Scientist: The target is an ANTAR domain-containing protein from Streptomyces: MAEVAELRARNTQLGRALASRPVIDQARGMVMALAPCSSERAWDLLVDVSQRCNLKLRYVAAALVATTKGEVLPDQVQRELGRALRRLHTADRR

The starting antibody Fv is: VH: EVQLVQSGAEVKKPGASVKVSCKASGYNFTFFATHWVRQAPGQGLEWIGYIFLYFGLITYRRKFQGRVTMTADTSTSTVYMELSSLRSEDTAVYYCARFEIDAAHFSYWGQGTLVTVSS VL: DVQVTQSPSSLSASVGDRVTITCRSSQSVSKSNGGNSLSWYLHKPGKAPQLLIYEISTRASGVPDRFSGSGSGTDFTLTISSLQPEDFATYYCQQQHSMLITFGQGTKVEIK

The predicted pose of the binder on its target:
């Protein structure tokens, strides 16, 4: 009885830990899903967008990840992400 | 209800162009990449490219670069694929499909548009 | 470009048979690579392709449990545990990399 209850509590804690993956890592994965690039290039893209928008990197990352749930990006972030992604595609084609 | 409805069959001569439409309903199509896939008689599925308005991304398979143009009209929720300099091997059924980026697959497809290229 | 090769190109089978179709990709499929994935589709003449399996082994909604997917790295398998009359069709694997799509050439499953 007590051992089963403890196993269930540990299983719940594990589920919460997996759901708390760093949002910046999730955003890098999304950049790589949208354009062929390394994880390092995806990081550079997010930093560039953060700097151009004058917004914290974590905010830009969270906004990008939220689009998988149907949320919209702030207009400035959408424009700068689009520009950065297109530059990445153009550089790859050269 | 998510639906993709394509324009009707077309018969074209070699050297002409064809423009196939794909009208999206039940969702905001600008938030999703729309891909085009074709199947020639007796052949497998062949990917052509995609348009993704939200991020301003358009990508074509290298084989079609220079002959295909994808556009959209947001007022009618319609995606277009135009293929120029048609050849007999372009005879195929052309499909549009909505890409699900989360799981990287296509759940929603248009009904297909037969394009026949013949003299 | 990623190359995807299916085997066999065609097969003949009877209702109740176990069917195995393989797919080999020239590029390794891994979620840690960011945006790489593999899916399986069923296609019948006059109809749009139907998703069966995505992310290597996840069954799409409404797909019977006789369909299963497995594999890792570059080698993947679709298995139909007990073939039914409605399963005679052409099957395609599909590899995705950064929204770039490659289909296998297809495997036609015909009635013996």
């Amino acid at each position: 009885m007590a051992e089963v209850a403890e196993l269930r509590a540990r299983n719940t804690q594990l589920g919460r830990a997996l759901a708390s993956r760093p949002v910046i890592d999730q955003a890098r994965g999304m950049v790589m899903a949208l354009a062929p690039c390394s994880s390092e290039r995806a990081w550079d893209l997010l930093v560039d967008v953060s700097q151009r928008c004058n917004l914290k990197l974590r905010y830009v990352a969270a906004a990008l990840v939220a689009t998988t749930k149907g949320e919209v990006l702030p207009d400035q972030v959408q424009r700068e992400l689009g520009r950065a992604l297109r530059r990445l595609h153009t550089a790859d084609r050269r | 209800e998510v639906q993709l409805v394509q324009s009707g069959a077309e018969v074209k001569k070699p050297g002409a162009s064809v423009k196939v439409s794909c009208k999206a309903s039940g969702y905001n199509f600008t938030f999703f990449a729309t891909h085009w896939v074709r199947q020639a008689p007796g052949q497998g599925l062949e990917w052509i490219g995609y348009i993704f308005l939200y991020f301003g991304l358009i990508t074509y398979r290298r084989k079609f670069q220079g002959r295909v143009t994808m556009t959209a009209d947001t007022s009618t929720s319609t995606v277009y694929m135009e293929l120029s300099s048609l050849r007999s091997e372009d005879t195929a059924v052309y499909y549009c499909a909505r890409f699900e980026i989360d799981a990287a697959h296509f759940s929603y497809w248009g009904q297909g548009t037969l394009v026949t290229v013949s003299s | 470009d990623v190359q995807v090769t299916q085997s066999p190109s065609s097969l003949s089978a009877s209702v109740g048979d176990r069917v195995t179709i393989t797919c080999r990709s020239s590029q390794s499929v891994s979620k840690s690579n960011g945006g790489n994935s593999l899916s399986w589709y069923l296609h019948k003449p006059g109809k749009a392709p139907q998703l069966l399996i995505y992310e290597i082994s996840t069954r799409a909604s409404g797909v019977p449990d006789r369909f299963s997917g497995s594999g890792s790295g570059t080698d993947f398998t679709l298995t139909i545990s007990s073939l039914q009359p409605e399963d005679f069709a052409t099957y395609y694997c599909q590899q995705q990399h950064s929204m770039l799509i490659t289909f296998g050439q297809g495997t036609k499953v015909e009635i013996k």

Colleague: Every structure and binding outcome here is computed, and none is measured.

Scientist: Numbering each chain sequentially, what happens with heavy p.Phe31Arg / light p.Gln96Leu?

Colleague: Heavy Phe31 rests against target Val72, while light Gln96 has no steady partner. The modelled interaction gets much weaker, so the starting design remains our template, the best so far. The variant cannot be placed reliably, leaving no contacts to explain the loss.

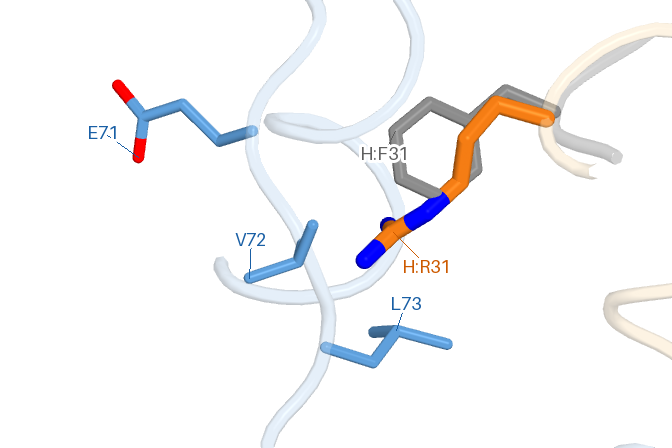
Heavy p.Phe31Arg overlaid on the template pose near target Glu71, Val72 and Leu73, with the old side chain gray, the new orange and target residues blue. Here and below, any dashes link polar atoms that lie close in one sampled model; the discussion ignores those that don't recur across predictions.

Scientist: What about heavy p.Phe31Met / p.Gly56Gln?

Colleague: Phe31 has that Val72 contact, and Gly56 only grazes target Arg86. Predicted affinity increases, and both substitutions enter the template. Met31 touches target Thr67, Gly70 and Val72, while Gln56 lies against Arg86. Elsewhere, heavy Phe55 gains target Gly82, heavy Asp102 gains target Thr68, and light Met99 forms a backbone hydrogen bond with target Ala33. Both flexible side chains may follow the surface better, but their contributions cannot be separated.

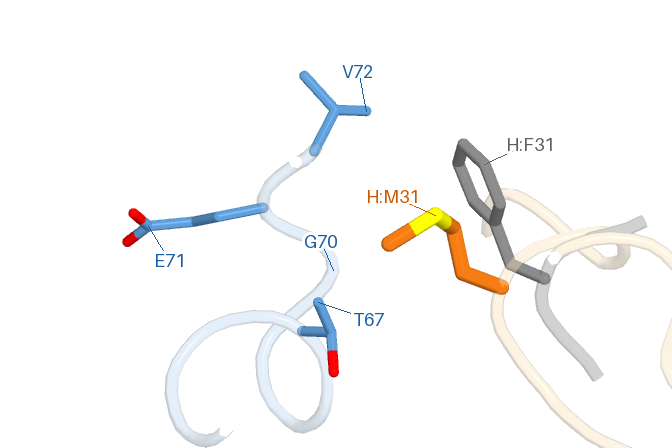
Heavy p.Phe31Met beside target Thr67, Gly70, Glu71 and Val72.

Scientist: How does heavy p.Leu57Phe / p.Ile101Val fare?

Colleague: Leu57 sits against target Leu85 and Arg86, and Ile101 against target Ala33, Leu34 and Thr68. This variant comes out far behind in the prediction, with no dependable pose. The ring may crowd one helix, or the shorter valine may cover another less well.

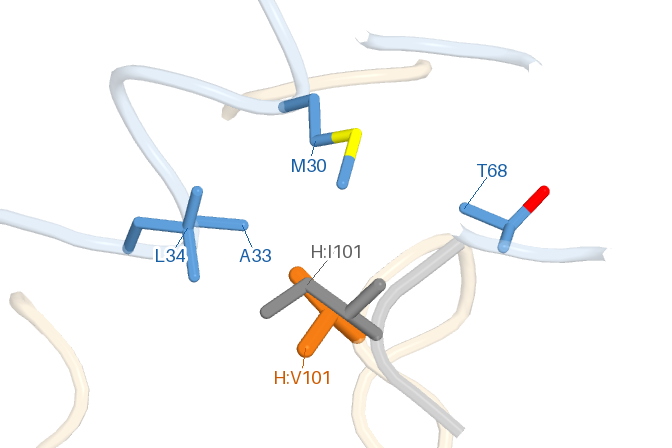
Heavy p.Ile101Val overlaid on the template pose near target Met30, Ala33, Leu34 and Thr68.

Scientist: And light p.Gly34Phe, in CDR-L1?

Colleague: The glycine just brushes target Gly29, Met32 and Ala33. The substitution is predicted to be harmless, but brings no advantage and is not kept. The ring meets target Gln26 and Gly29. Heavy Tyr54 gains target Val72 and light Leu100 gains target Arg94, while heavy Phe55 loses Gly82, so gains and losses may cancel.

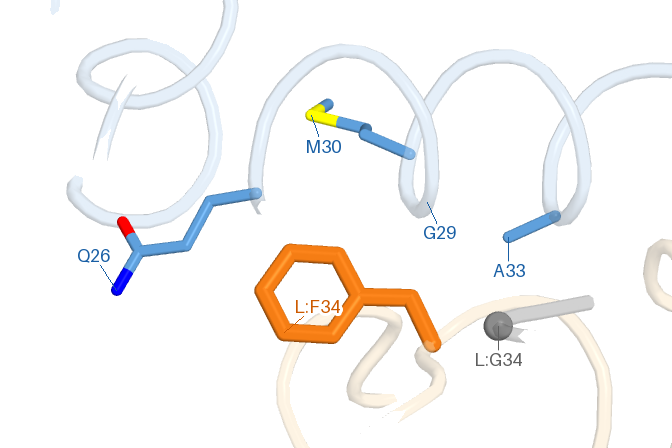
Light p.Gly34Phe beside target Gln26, Gly29, Met30 and Ala33.

Scientist: What does heavy p.Phe32Val / light p.Ser98Arg do?

Colleague: Heavy Phe32 skims target Thr68. Light Ser98 hydrogen-bonds to the backbone of target Met32 and Ala35, and nestles against Ala35 and Pro36. Predicted affinity decreases sharply, and the binding position becomes uncertain. Arginine may be too long for serine's close backbone contacts, though losing the heavy-chain ring could also matter.

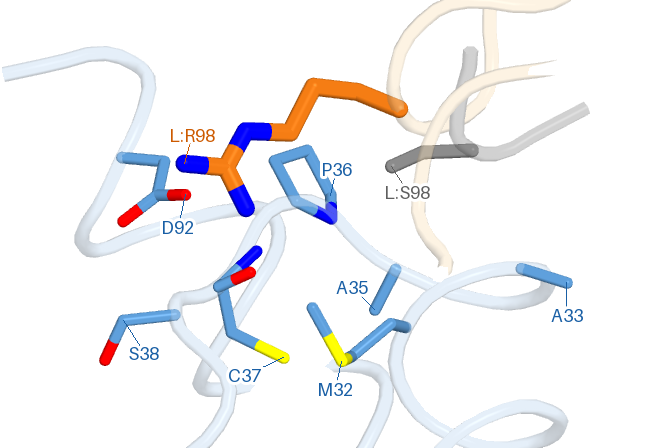
Light p.Ser98Arg overlaid on the template pose near target Met32, Ala35, Pro36 and Cys37.

Scientist: Suppose the substitutions are heavy p.Met31Arg / p.Ile101Val?

Colleague: Met31 covers target Thr67, Gly70 and Val72, and Ile101 covers target Ala33, Leu34 and Thr68. The pair is predicted to weaken binding greatly. Arg31 trades that packing for a hydrogen bond to the Gly70 backbone, Val101 retains only Leu34, and heavy Phe55 loses target Gly82. Reduced packing is a plausible cause, without singling out either substitution.

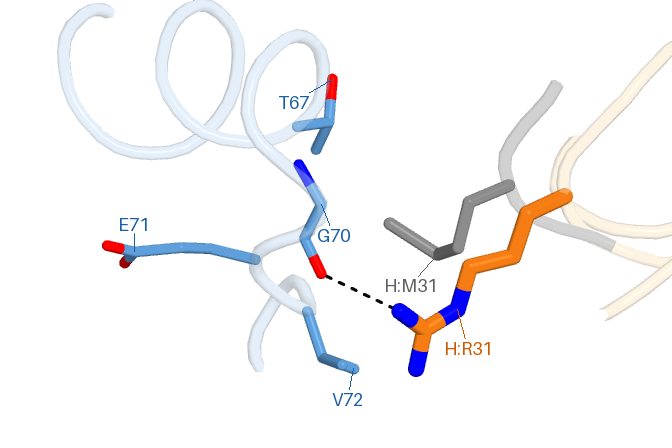
Heavy p.Met31Arg beside target Thr67, Gly70, Glu71 and Val72.

Scientist: And heavy p.Met31Gly / p.Ile101Val?

Colleague: The same contacts are at stake, around target Val72 and Leu34 respectively. The modelled interaction again gets far weaker, this time without a trustworthy pose. Valine at heavy 101 has now appeared in three large losses, which casts suspicion on it, although it always has company.

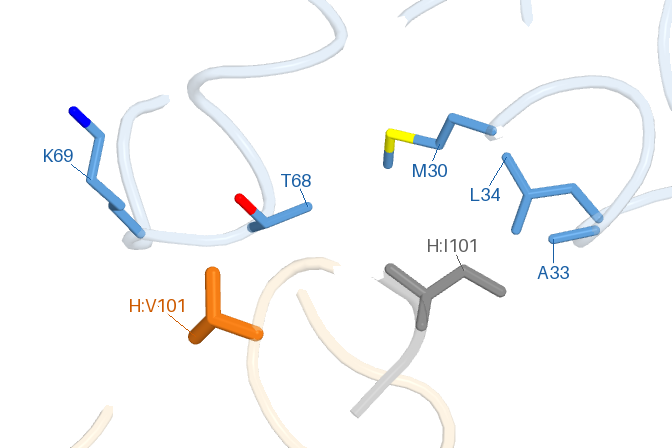
Heavy p.Ile101Val overlaid on the template pose near target Ala33, Leu34, Thr68 and Lys69.

Scientist: What comes of heavy p.Phe55Trp / p.Asp102Leu?

Colleague: Phe55, in CDR-H2, lies among target Leu34, Leu73, Leu81, Gly82 and Leu85, and its backbone hydrogen-bonds to Arg86. Asp102 touches target Thr68. The combination is predicted to be very harmful, and no clear pose emerges. Tryptophan may be too bulky for that leucine-lined pocket, but the other substitution could contribute.

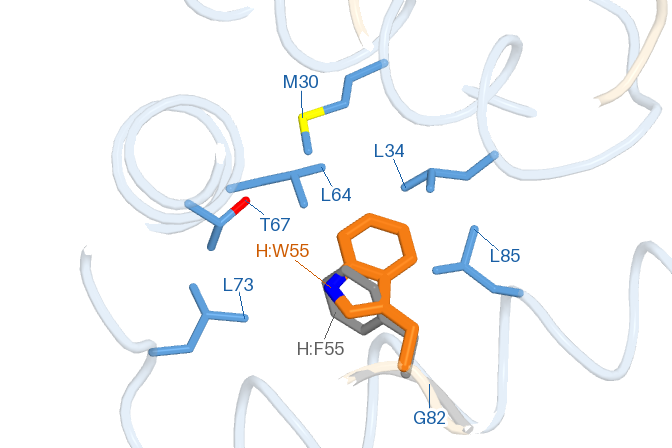
Heavy p.Phe55Trp overlaid on the template pose near target Leu34, Leu64, Leu73 and Leu85.

Scientist: How about heavy p.Phe55Asn alone?

Colleague: That replaces the ring amid the same four target leucines. Predicted affinity decreases steeply, and the binder has no reliable placement. A small polar amide is probably a poor partner for so much hydrocarbon.

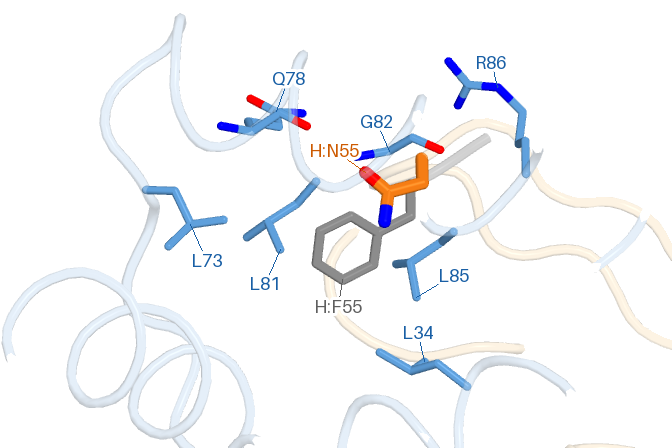
Heavy p.Phe55Asn overlaid on the template pose near target Leu34, Leu73, Leu81 and Leu85.

Scientist: What happens with heavy p.Phe55Val / p.Ile101Phe?

Colleague: Phe55 occupies the leucine pocket, and Ile101 meets target Ala33, Leu34 and Thr68. The variant falls far behind in the prediction, its pose unresolved. Both positions stay hydrophobic, so shape likely matters: valine may leave a gap, and phenylalanine may crowd its neighbours.

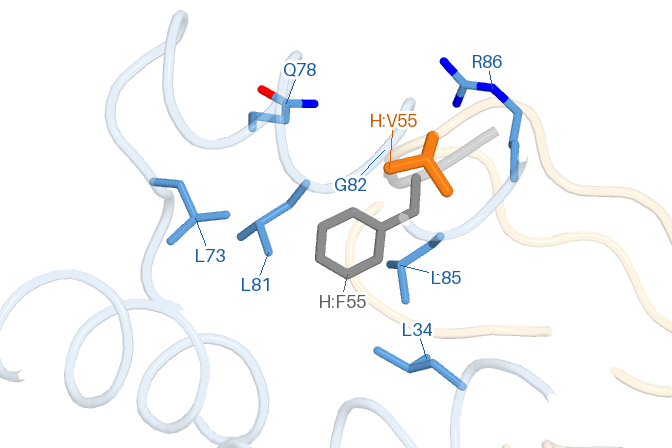
Heavy p.Phe55Val overlaid on the template pose near target Leu34, Leu73, Leu81 and Leu85.

Scientist: And heavy p.Met31Phe / p.Phe55Val?

Colleague: Met31 lies along target Thr67, Gly70 and Val72, with Phe55 in its pocket. This is predicted to weaken binding severely, and no pose is convincing. Since the starting design docks with Phe31, the small valine is the likelier cause.

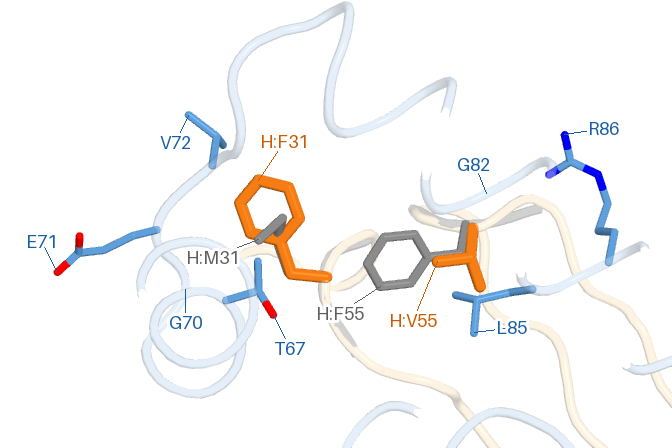
Heavy p.Met31Phe / p.Phe55Val overlaid on the template pose near target Thr67, Val72, Gly82 and Leu85.

Scientist: What about heavy p.Phe55Ile by itself?

Colleague: Again the ring's contacts with the target leucines and Gly82 are in play. The modelled interaction gets much weaker, with no settled pose. Hydrophobicity alone seems insufficient, perhaps because branched isoleucine lacks the ring's reach and flat face.

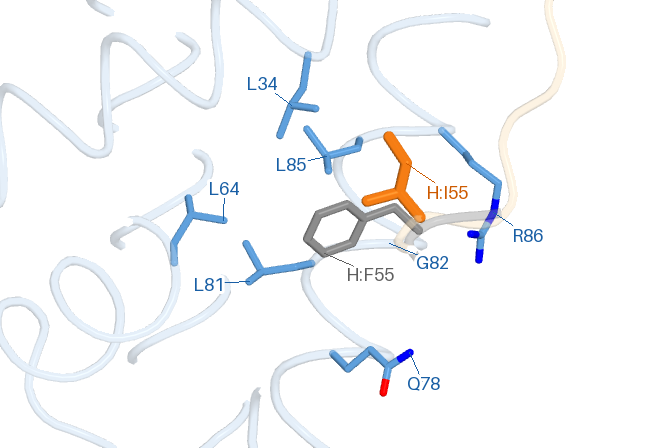
Heavy p.Phe55Ile overlaid on the template pose near target Leu34, Leu64, Leu81 and Leu85.

Scientist: How does heavy p.Met31Tyr / light p.Ser98Phe compare?

Colleague: Heavy Met31 touches target Thr67, Gly70 and Val72, while light Ser98 bonds to the target backbone at Met32 and Ala35. The pair is predicted to be strongly harmful, so the template stands. The new contacts are too uncertain to read. Phenylalanine lacks serine's hydroxyl and may not fit its space, though the tyrosine could share responsibility.

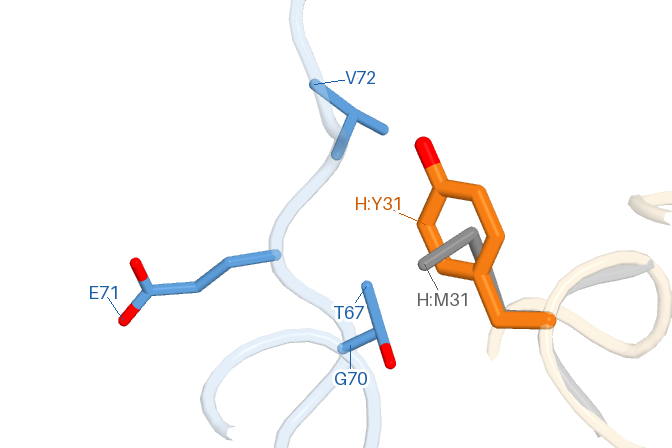
Heavy p.Met31Tyr overlaid on the template pose near target Thr67, Gly70, Glu71 and Val72.

Scientist: And heavy p.Met31Arg / p.Asp102Lys?

Colleague: Met31 has those same three partners, and Asp102 leans on target Thr68. This variant comes out ahead in the prediction and becomes the template. Arg31 hydrogen-bonds to the backbone of target Gly70 and Glu71, while Lys102 has no steady contact. Heavy Phe55 loses target Gly82, and light Met99 loses its bond to target Ala33. Arginine suits exposed loop carbonyls, and the added positive charge may complement Glu71. Yet Arg31 also appears in two large losses, so any benefit seems to depend on its companions.

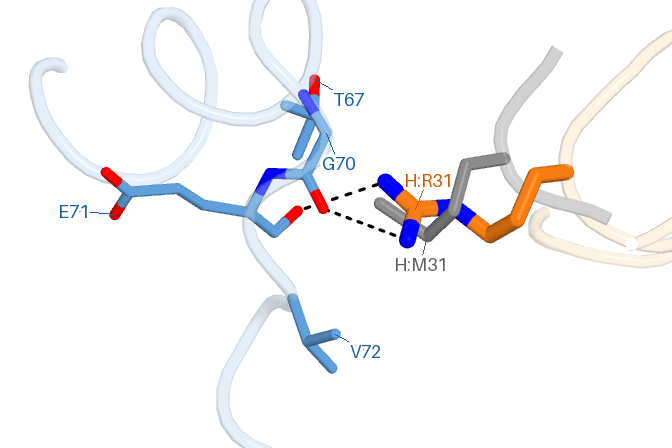
Heavy p.Met31Arg beside target Thr67, Gly70, Glu71 and Val72.

Scientist: What does light p.Gln96Leu do on this template?

Colleague: The glutamine, in CDR-L3, still has no steady target partner. The substitution is predicted to strengthen binding and is carried forward. Leu96 settles against target Ala33, and the pose shifts. Heavy Tyr50 now touches target Leu34 and hydrogen-bonds to its backbone, and heavy Phe55 regains Gly82. Light Ser98 gives up its bond to target Met32 and its hold on Ala35. A nonpolar partner probably suits alanine's methyl group, though context matters, since the first variant also carries this leucine.

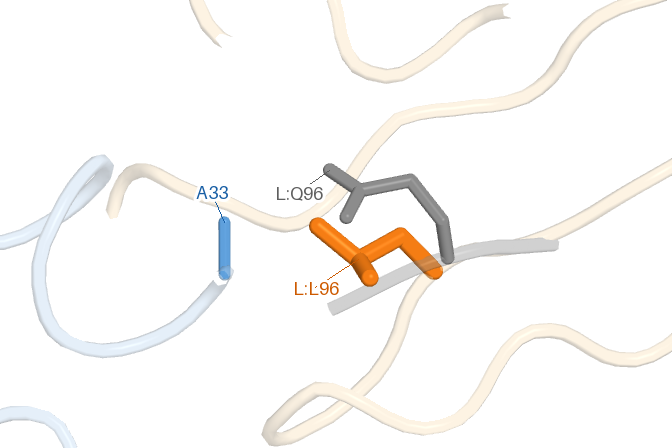
Light p.Gln96Leu beside target Ala33, with the previous binder overlaid on the new pose.

Scientist: And light p.Ser32Thr / p.Gly35Arg?

Colleague: Ser32 makes no consistent contact, and Gly35 grazes target Gly29. Predicted affinity is essentially unchanged, so neither is kept. Thr32 only brushes Gly29 and Arg35 finds no steady partner, suggesting that both lie at the fringe of the interface.

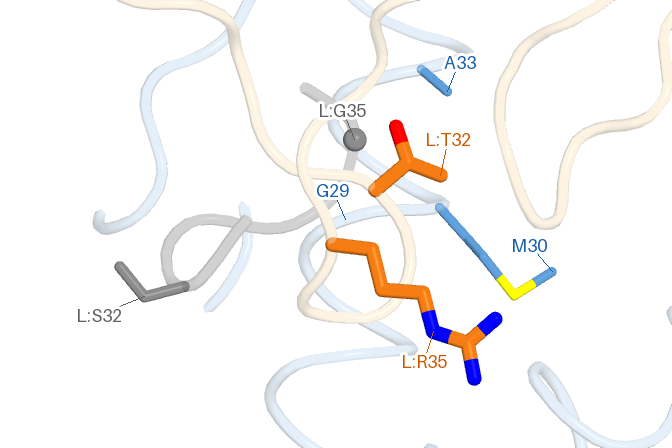
Light p.Ser32Thr / p.Gly35Arg near target Gly29, Met30 and Ala33, with the previous binder overlaid on the new pose.

Scientist: Which design is best overall?

Colleague: The one with heavy p.Phe31Arg / p.Gly56Gln / p.Asp102Lys and light p.Gln96Leu. It has a confidently modelled interface and comes out far ahead of the start in the prediction: VH: EVQLVQSGAEVKKPGASVKVSCKASGYNFTRFATHWVRQAPGQGLEWIGYIFLYFQLITYRRKFQGRVTMTADTSTSTVYMELSSLRSEDTAVYYCARFEIKAAHFSYWGQGTLVTVSS VL: DVQVTQSPSSLSASVGDRVTITCRSSQSVSKSNGGNSLSWYLHKPGKAPQLLIYEISTRASGVPDRFSGSGSGTDFTLTISSLQPEDFATYYCQQLHSMLITFGQGTKVEIK

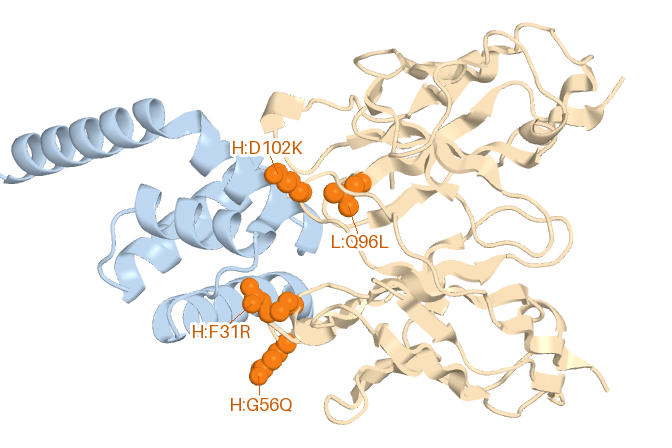
The final complex, with the target pale blue, the binder pale orange and side chains that differ from the start as orange spheres.

Scientist: So what does this target want from a binder?

Colleague: The predictions favor closely fitted hydrophobic side chains on its helices. The clearest case is phenylalanine at heavy 55, in the leucine pocket. Heavy Tyr50, Phe52, Leu57 and Ile101 surround target Leu34, while heavy Phe99 and light Leu96 cover target Ala33, and heavy Gln56 rests on target Arg86.

Around that core, they favor hydrogen bonds to the target backbone: heavy Arg31 to Glu71, heavy Tyr50 to Leu34, heavy Tyr54 to Leu73, light Ser98 to Cys37 and light Met99 to Met32. Heavy Arg31 and light Leu96 are favored alongside heavy Gln56 and Lys102, but strongly disfavored as a lone pair, a difference the contacts do not explain.

Extra bulk in CDR-L1 brings no predicted gain. The predictions argue against replacing heavy Phe55 and, on the weaker evidence of paired substitutions, against resizing heavy Ile101 or enlarging heavy Leu57 or light Ser98.